The target was a pectinesterase catalytic domain-containing protein from Triticum.

Target sequence: MLIGDGAARTVITGNESNRTLGTPCTATVSAQREGIIIRDVTIQNTAGPEAKQAVALLSNSNKSVFYRCQILGFQDTLLAENFLQFYKECEIAGTVDFIWGAATAVFQDCALLARRPGIMQQNVLTGQGRNGADSASGFTFQGCNVTTREDLRGVETYLGRPWQPYARVIFIHCYMDAIVHPLGWLSW

Starting minibinder sequence: MRLRLSPEDRREYRRLLREMRRILAVQQVLRGPRFVGIVIDKDDRPVITLSSSAVESLRDLARDV

The two are predicted to dock like this:
Amino acid sequence: MLIGDGAARTVITGNESNRTLGTPCTATVSAQREGIIIRDVTIQNTAGPEAKQAVALLSNSNKSVFYRCQILGFQDTLLAENFLQFYKECEIAGTVDFIWGAATAVFQDCALLARRPGIMQQNVLTGQGRNGADSASGFTFQGCNVTTREDLRGVETYLGRPWQPYARVIFIHCYMDAIVHPLGWLSW
Amino acid sequence: MRLRLSPEDRREYRRLLREMRRILAVQQVLRGPRFVGIVIDKDDRPVITLSSSAVESLRDLARDV
Repeated sequence: MLIGDGAARTVITGNESNRTLGTPCTATVSAQREGIIIRDVTIQNTAGPEAKQAVALLSNSNKSVFYRCQILGFQDTLLAENFLQFYKECEIAGTVDFIWGAATAVFQDCALLARRPGIMQQNVLTGQGRNGADSASGFTFQGCNVTTREDLRGVETYLGRPWQPYARVIFIHCYMDAIVHPLGWLSW
Repeated sequence: MRLRLSPEDRREYRRLLREMRRILAVQQVLRGPRFVGIVIDKDDRPVITLSSSAVESLRDLARDV
């Protein structure tokens, strides 16, 4: 269990990107053990929007809980890789596919913050990786705010695109800022 | 910063997992053989938005039949 002194006070920073490392190896924090609890911290990757894939948090922890965290990056910010995961009262910020993976993940009362992407890029909140009809994989967002703290004029922002053919993404009782494209979903 | 669960931390962890499982049950009733992207509004009404890829995938399947 990792408990910070508050997201503004305990900050874990990395800047590795796919320019030099394989995508999973770019993670600022990699959570692998079952039952990991992380709260009241910031986890960020500062490689920038032009750096390609750069992971802030890789979670492969079954029955993990992330509570009152900030998870900040650009492309591929949060890799929710496998297993059951819960994100509550978190801020998650990124650009392209910034919440992705094959986990069975629930996000409750989170702020999902689109940032300004690289040149010629579109924002995509999710890249969900359910790869079979019998898989329990999927992302559920309940009571979340989908918005930005930046000027995104001239930038398209989508709720998701299917990383795998059986991708499953559900938004329940979420606030959707006007930045969200009316089509909602993009092709892969 | 601390690294060990207190009895209070263990109770909070179990409560949070129960809360998550109630929310997850909604996903379990939503099924599809392909990409499922759904938005449910504050009045529990599904506002389904299909991506352009869903439309293109349907066209591709029709062409192969």

All the structures and binding effects that follow were inferred by computation, not observed in experiments.

## Variant 1

We began with K42R/I48F/R59L. In the starting binder, Lys42 grazed the target's His173, while Ile48, in a loop, and Arg59, in the second helix, had no lasting target contacts.

Together, these changes were predicted to improve binding, and the variant became our reference, the design to beat. Phe48 settled against the target's Val180, Pro182 and Gly184, with a backbone hydrogen bond to Trp185. Arg42 packed on His173, and Leu59 stayed off the interface. An aromatic ring covering a nonpolar loop was a plausible source of the gain, though it was not tested alone.

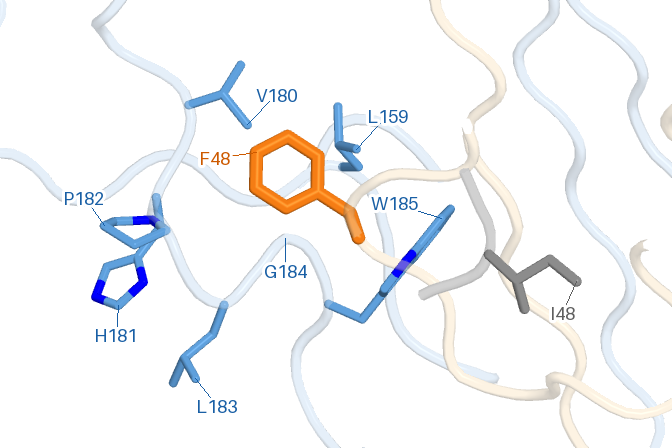
I48F near the target's Val180, Pro182, Gly184 and Trp185, with the old binder laid onto the new pose, the old side chain gray, the new one orange and target residues blue. Dashes in these pictures mark polar contacts in a single prediction; only those that persist from model to model count as bonds in the text.

## Variant 2

G37L/V39F/I40W enlarged three residues in the binder's strand. Gly37 had skimmed the target's Val169 and Trp185, Val39 had packed on Phe171 and Met176, and Ile40 had made backbone hydrogen bonds with Phe171 and His173.

The variant ranked far lower, and no reliable complex emerged. Strand pairing requires two backbones to come close, and the added bulk may have prevented that.

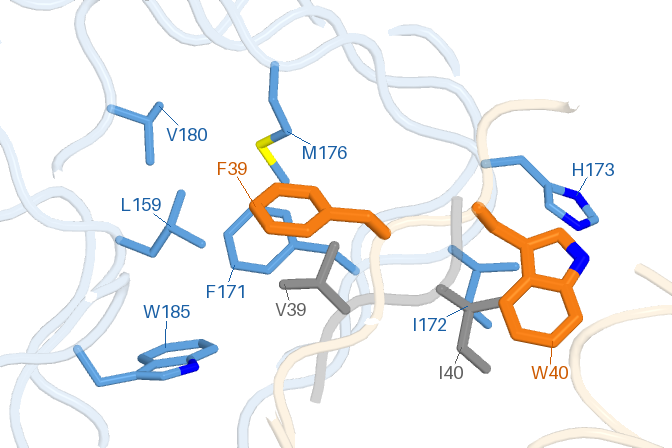
I40W and V39F laid onto the earlier design's pose, near the target's Phe171, Ile172, His173 and Met176.

## Variant 3

Next came R2Q/V39Y. The binder's Arg2 had packed on the target's Ile3 and paired with its backbone, and Val39 had rested on Phe171 and Met176.

The modelled interaction got weaker. Tyr39 kept those partners and added a hydrogen bond to the backbone of the target's Cys174, but Gln2 let go, and the binder's neighbouring Met1 and Leu3 lost contacts too. The loosened N-terminus may have outweighed the new bond, or the ring may have fitted poorly.

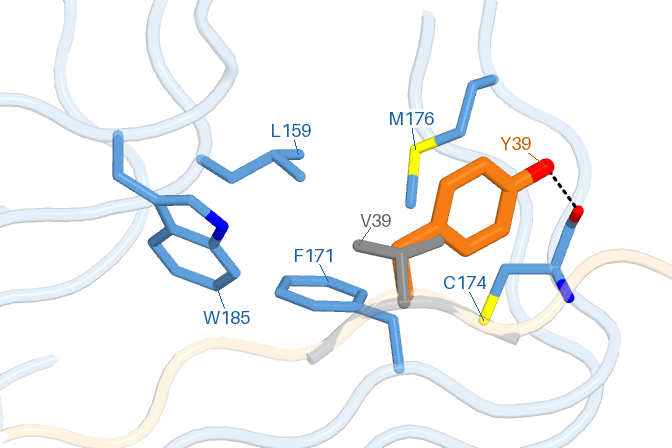
V39Y beside the target's Phe171, Cys174 and Met176.

## Variant 4

Y13V/Q27Y altered the binder's first helix. Tyr13 had covered the target's Ile37 and Val65 and hydrogen-bonded to the backbone of Lys63. Gln27 had packed on Gly138, Arg168 and Ile170, with hydrogen bonds to Thr140 and the Phe139 backbone.

This pair was predicted to weaken binding. Val13 reached only Ile37, and Tyr27 lay on Thr140 and Ile172 without glutamine's hydrogen bonds. Both positions gave up polar anchors, so either could have been responsible.

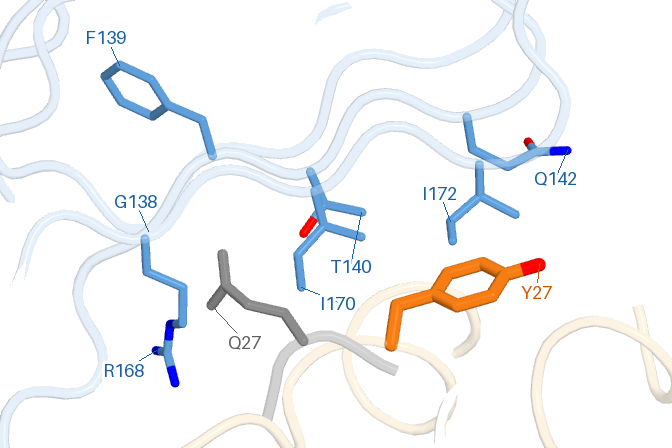
Q27Y among the target's Gly138, Phe139, Thr140, Ile170 and Ile172.

## Variant 5

R2Y/V39T/V65A spanned the binder. Arg2 had paired with the target's Ile3, Val39 had touched Phe171 and Met176, and the binder's terminal Val65 had leaned on Gln142 and Ile172.

The changes were predicted to impair binding severely, leaving no trustworthy pose to inspect. Threonine has valine's shape but would bring a hydroxyl into nonpolar surroundings, one possible cause among the three changes.

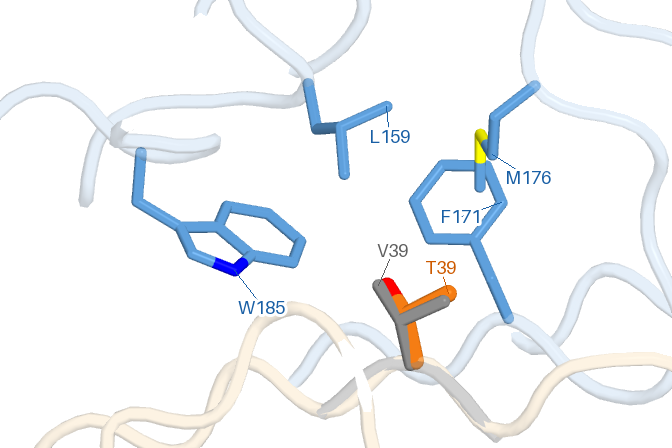
V39T near the target's Phe171, Met176 and Trp185.

## Variant 6

In L30V/D41L, the binder's Leu30 had packed on the target's Ile170 and made a backbone hydrogen bond to Arg168. Asp41, on the strand, had only brushed His173.

Here the modelled interaction got stronger, and both changes entered the reference. Val30 kept leucine's contacts and also packed on Arg168, while Leu41 found Met176. Next door, the binder's Arg42 gained hydrogen bonds to the backbones of the target's Gly143 and Cys144. Replacing an underused charge with nonpolar packing probably helped, perhaps also by positioning that arginine.

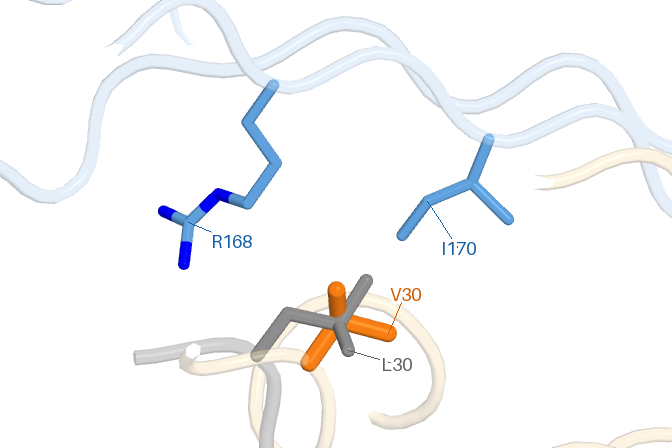
L30V beside the target's Arg168 and Ile170.

## Variant 7

V26L/P33E/R34P changed the first helix and the loop after it. The binder's Val26 had packed on the target's Ile172, while Pro33 and Arg34 had lightly touched the region around Tyr166.

The variant ranked higher and became the reference. Leu26 still packed on Ile172, Glu33 and Pro34 remained peripheral, and the binder's Tyr13 picked up the target's Gly35. These contacts did little to explain the gain, though moving the proline might have better shaped the loop leading into the strand.

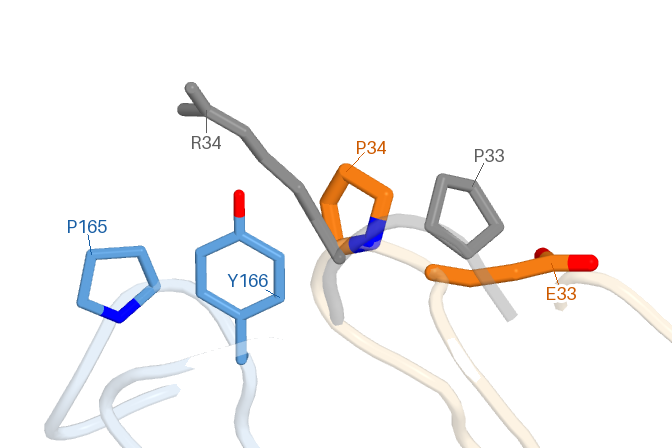
R34P and P33E near the target's Pro165 and Tyr166.

## Variant 8

We then came to E19R/V29A/L41D. The binder's Glu19 had packed on the target's Phe86 and formed a salt bridge with Lys88. Val29 had no steady partner, and Leu41 had rested on Met176.

Binding was predicted to weaken sharply. Arg19 hydrogen-bonded to the target's Gln108 but put a positive charge beside Lys88, and Ala29 touched nothing consistently. Asp41 lost Met176, and the binder's Arg42 lost its bond to Gly143. Charge repulsion and the undoing of an earlier change probably both contributed.

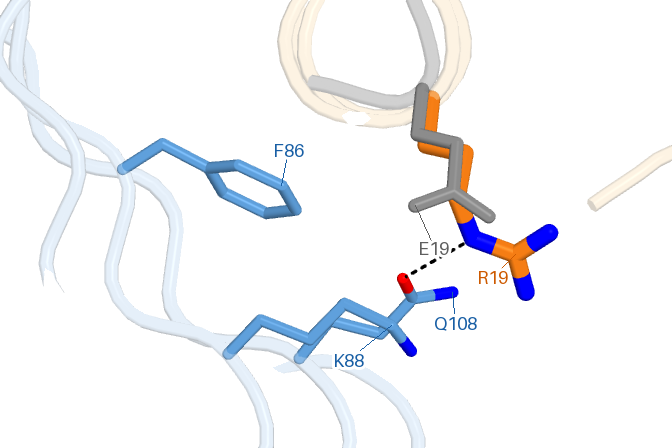
E19R facing the target's Phe86, Lys88 and Gln108.

## Variant 9

D9E/M20F/I23L ran along the first helix. The binder's Asp9 had touched the target's Met1, Met20 had packed on Leu84, Phe86 and Val106, and Ile23 on Val106, Gln108 and Gln142.

This combination ranked lower. Phe20 added the target's Gln85 and Leu23 added Phe86, but Glu9 made only glancing contacts. The binder's Leu17 and Leu24 also lost the target's Val65 and Thr104, respectively. A rigid ring in place of flexible methionine may have disturbed how the helix sat.

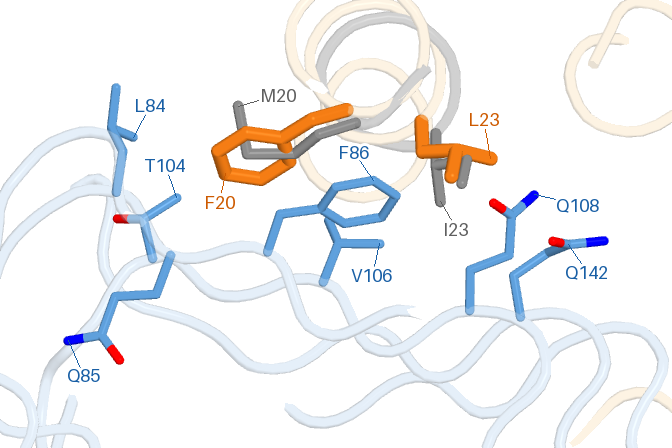
I23L and M20F over the target's Leu84, Phe86, Val106 and Gln108.

## Variant 10

Y13F/M20F/I23V involved the same helical face. The binder's Tyr13 had combined packing with a hydrogen bond to the target's Lys63 backbone, while Met20 and Ile23 had shared Val106.

The modelled interaction got much weaker, with no dependable binding pose. Losing tyrosine's hydroxyl, stiffening position 20 and shortening position 23 may together have unseated the helix.

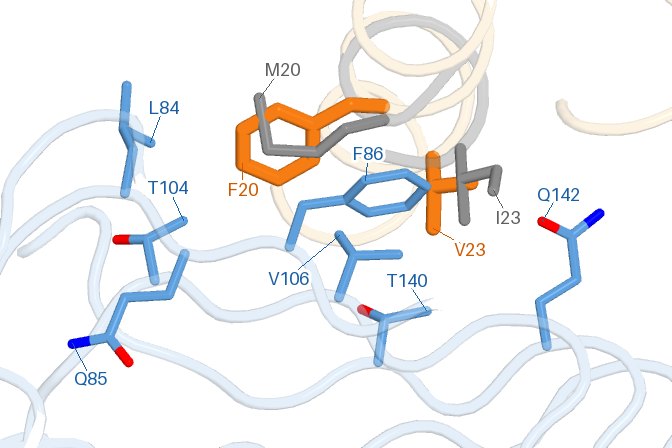
M20F and I23V near the target's Leu84, Phe86, Val106 and Gln142.

## Variant 11

With E12M/L24M/V39L, the binder's Glu12 had formed a salt bridge with the target's Arg39 and packed on Tyr67. Leu24 had covered Thr104 and Val106, and Val39 had touched Phe171, Met176 and Trp185.

The set was predicted to impair binding greatly. Met12 kept the packing without the salt bridge, Met24 added Leu84, and Leu39 lost Trp185. The missing charge pair was one likely cost. Larger and more polar replacements for the binder's Val39 had all accompanied losses, suggesting a need for a compact nonpolar residue, although none was tested alone.

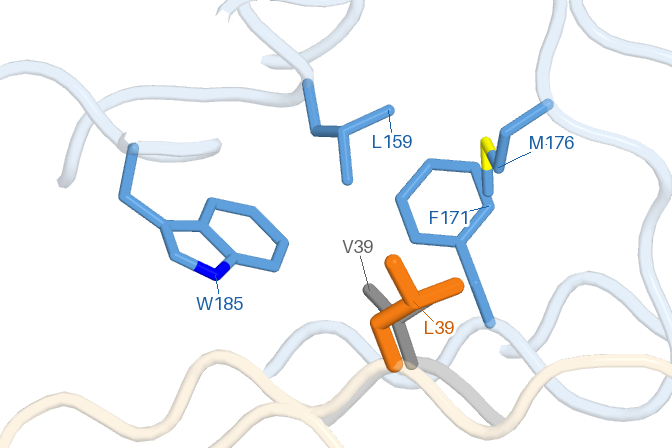
V39L beside the target's Phe171, Met176 and Trp185.

## Variant 12

Before D9L/V30E/G37F, the binder's Asp9 had touched the target's Met1, Val30 had held Arg168 and Ile170, and Gly37 had skimmed Val169 and Trp185.

The result ranked far below the reference. Leu9 added the target's Ile3, and Phe37 packed widely, including on Leu159, Phe171 and Trp185. However, Glu30 scarcely reached Arg168 despite its opposite charge, and the binder's Phe35 lost Pro162. The new ring may have crowded the strand, while glutamate likely suited the nonpolar Ile170 poorly.

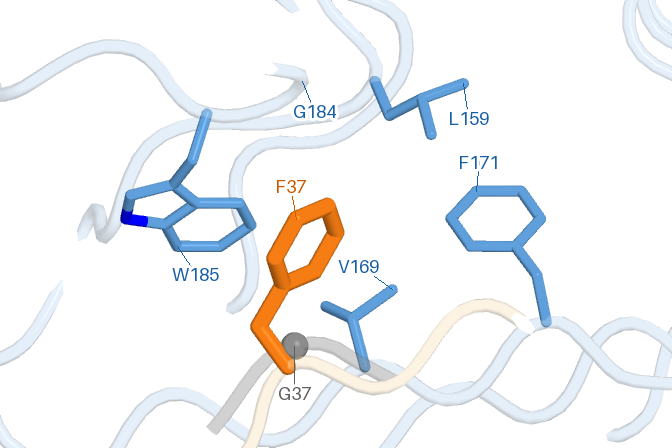
G37F among the target's Leu159, Val169, Phe171 and Trp185.

## Variant 13

L17M/V30F/L50P replaced three nonpolar binder residues. Leu17 had packed on the target's Lys63 and Val65, Val30 on Arg168 and Ile170, and Leu50 on Trp185.

Predicted binding was essentially unchanged, so the reference stayed. Met17 and Phe30 kept the same packing partners, while Pro50 left the interface. Positions 17 and 30 apparently tolerated other nonpolar shapes, and the contact at 50 seemed dispensable.

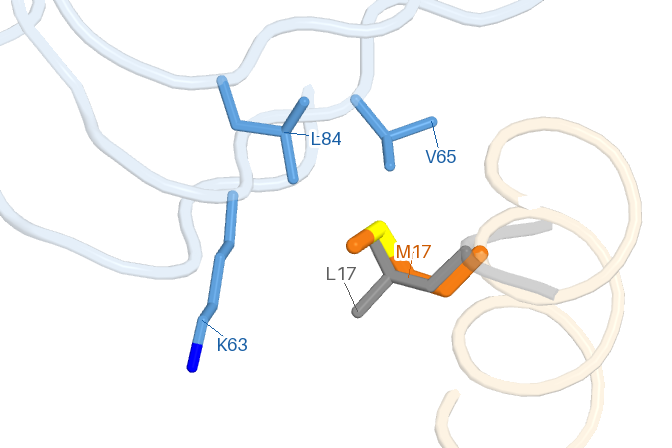
L17M near the target's Lys63, Val65 and Leu84.

## Variant 14

Next was V30L/E33Q/F48V. The binder's Val30 had packed on the target's Arg168 and Ile170, and Glu33 had grazed Arg130 and Tyr166. Phe48 had spread across Leu159, Met176, Val180, Pro182 and Gly184.

The modelled interaction became far weaker. Leu30 retained the packing and Gln33 made a backbone hydrogen bond to Arg130, but Val48 reached only Trp185. The binder's Leu41 also lost Met176. Uncovering the patch beneath the phenylalanine was the likeliest cause.

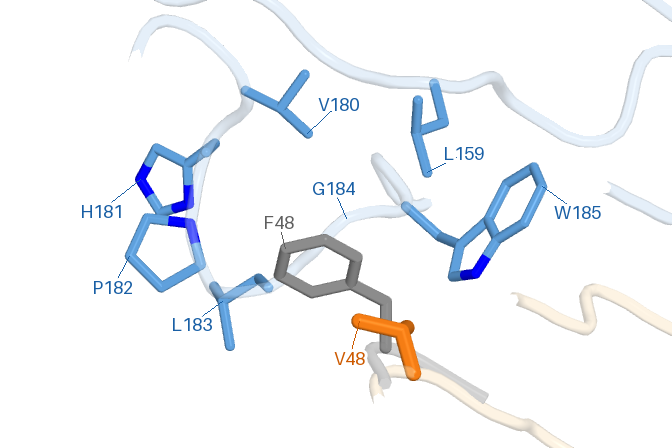
F48V beside the target's Leu159, Val180, Pro182 and Trp185.

## Variant 15

In E19R/I38V/F48R, the binder's Glu19 had paired with the target's Lys88, Ile38 had made backbone hydrogen bonds with Val169 and Phe171, and Phe48 had covered the patch around Pro182.

These changes were predicted to weaken binding. Val38 preserved the strand pairing and packed on Ile170, but Arg19 again faced Lys88. Arg48 kept the backbone bond to Trp185 yet packed only on Leu183. Repulsion and lost nonpolar coverage probably both mattered.

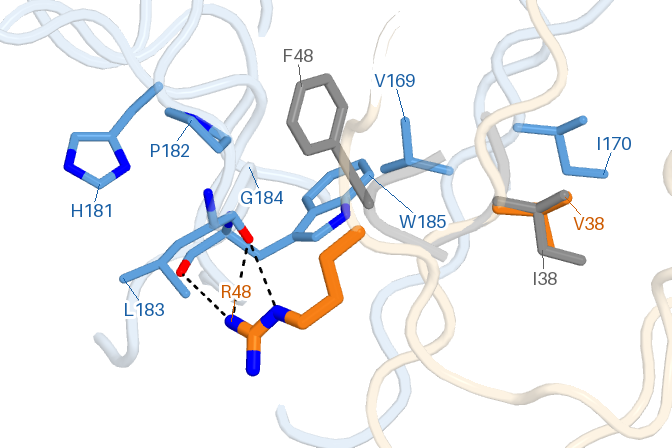
F48R and I38V near the target's Val169, Ile170, Leu183 and Trp185.

## Variant 16

E19I/V36I/V65I introduced three isoleucines. The binder's Glu19 had contacted the target's Phe86 and Lys88, Val36 had paired with the backbones of Ala167 and Val169, and the terminal Val65 had touched Gln142.

The variant ranked about level with the reference, which was retained. Ile19 kept Phe86 without the salt bridge, Ile36 kept the pairing and added Arg168, and Ile65 made only faint contact. Avoiding positive charge at position 19 therefore seemed more important than keeping the salt bridge.

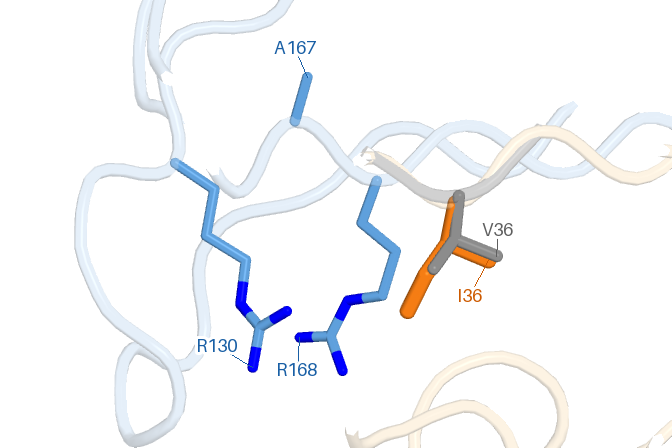
V36I near the target's Arg130, Ala167 and Arg168.

## What the predictions favored

The best design was variant 7, carrying V26L/L30V/P33E/R34P/D41L/K42R/I48F/R59L. It ranked far higher than the start, with a confidently modelled interface.

Final sequence: MRLRLSPEDRREYRRLLREMRRILALQQVVRGEPFVGIVILRDDRPVFTLSSSAVESLLDLARDV

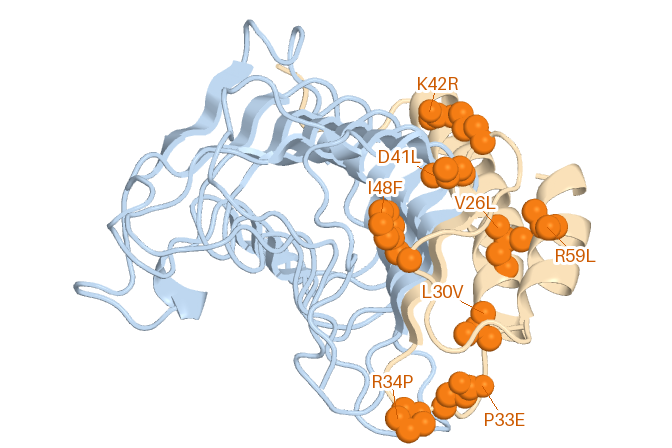
The whole final complex, with the target pale blue, the binder pale orange and side chains that differ from the start as orange spheres.

Because changes always came in groups, preferences at single positions remained inferences. On the binder's first helix, the predictions favored nonpolar residues at 16, 17, 20, 23 and 24 over the target's Val65, Leu84, Phe86 and Val106, with methionine preferred to phenylalanine at 20. They also favored keeping the binder's polar anchors: Glu12 against Arg39, Tyr13 against the Lys63 backbone and Gln27 against Thr140.

Along the target's Ala167 to Cys174, they favored backbone pairing through binder positions 36, 38 and 40, with glycine at 37 and valine at 39. Around that strand, the preferred binder had a nonpolar residue at 30 on Ile170, leucine at 41 on Met176, arginine at 42 bonding to the backbone around Gly143, and phenylalanine at 48 on the patch around Pro182. The things to avoid were bulk at 37 and 39, positive charge at 19, negative charge at 30 or 41, and a small or charged side chain at 48.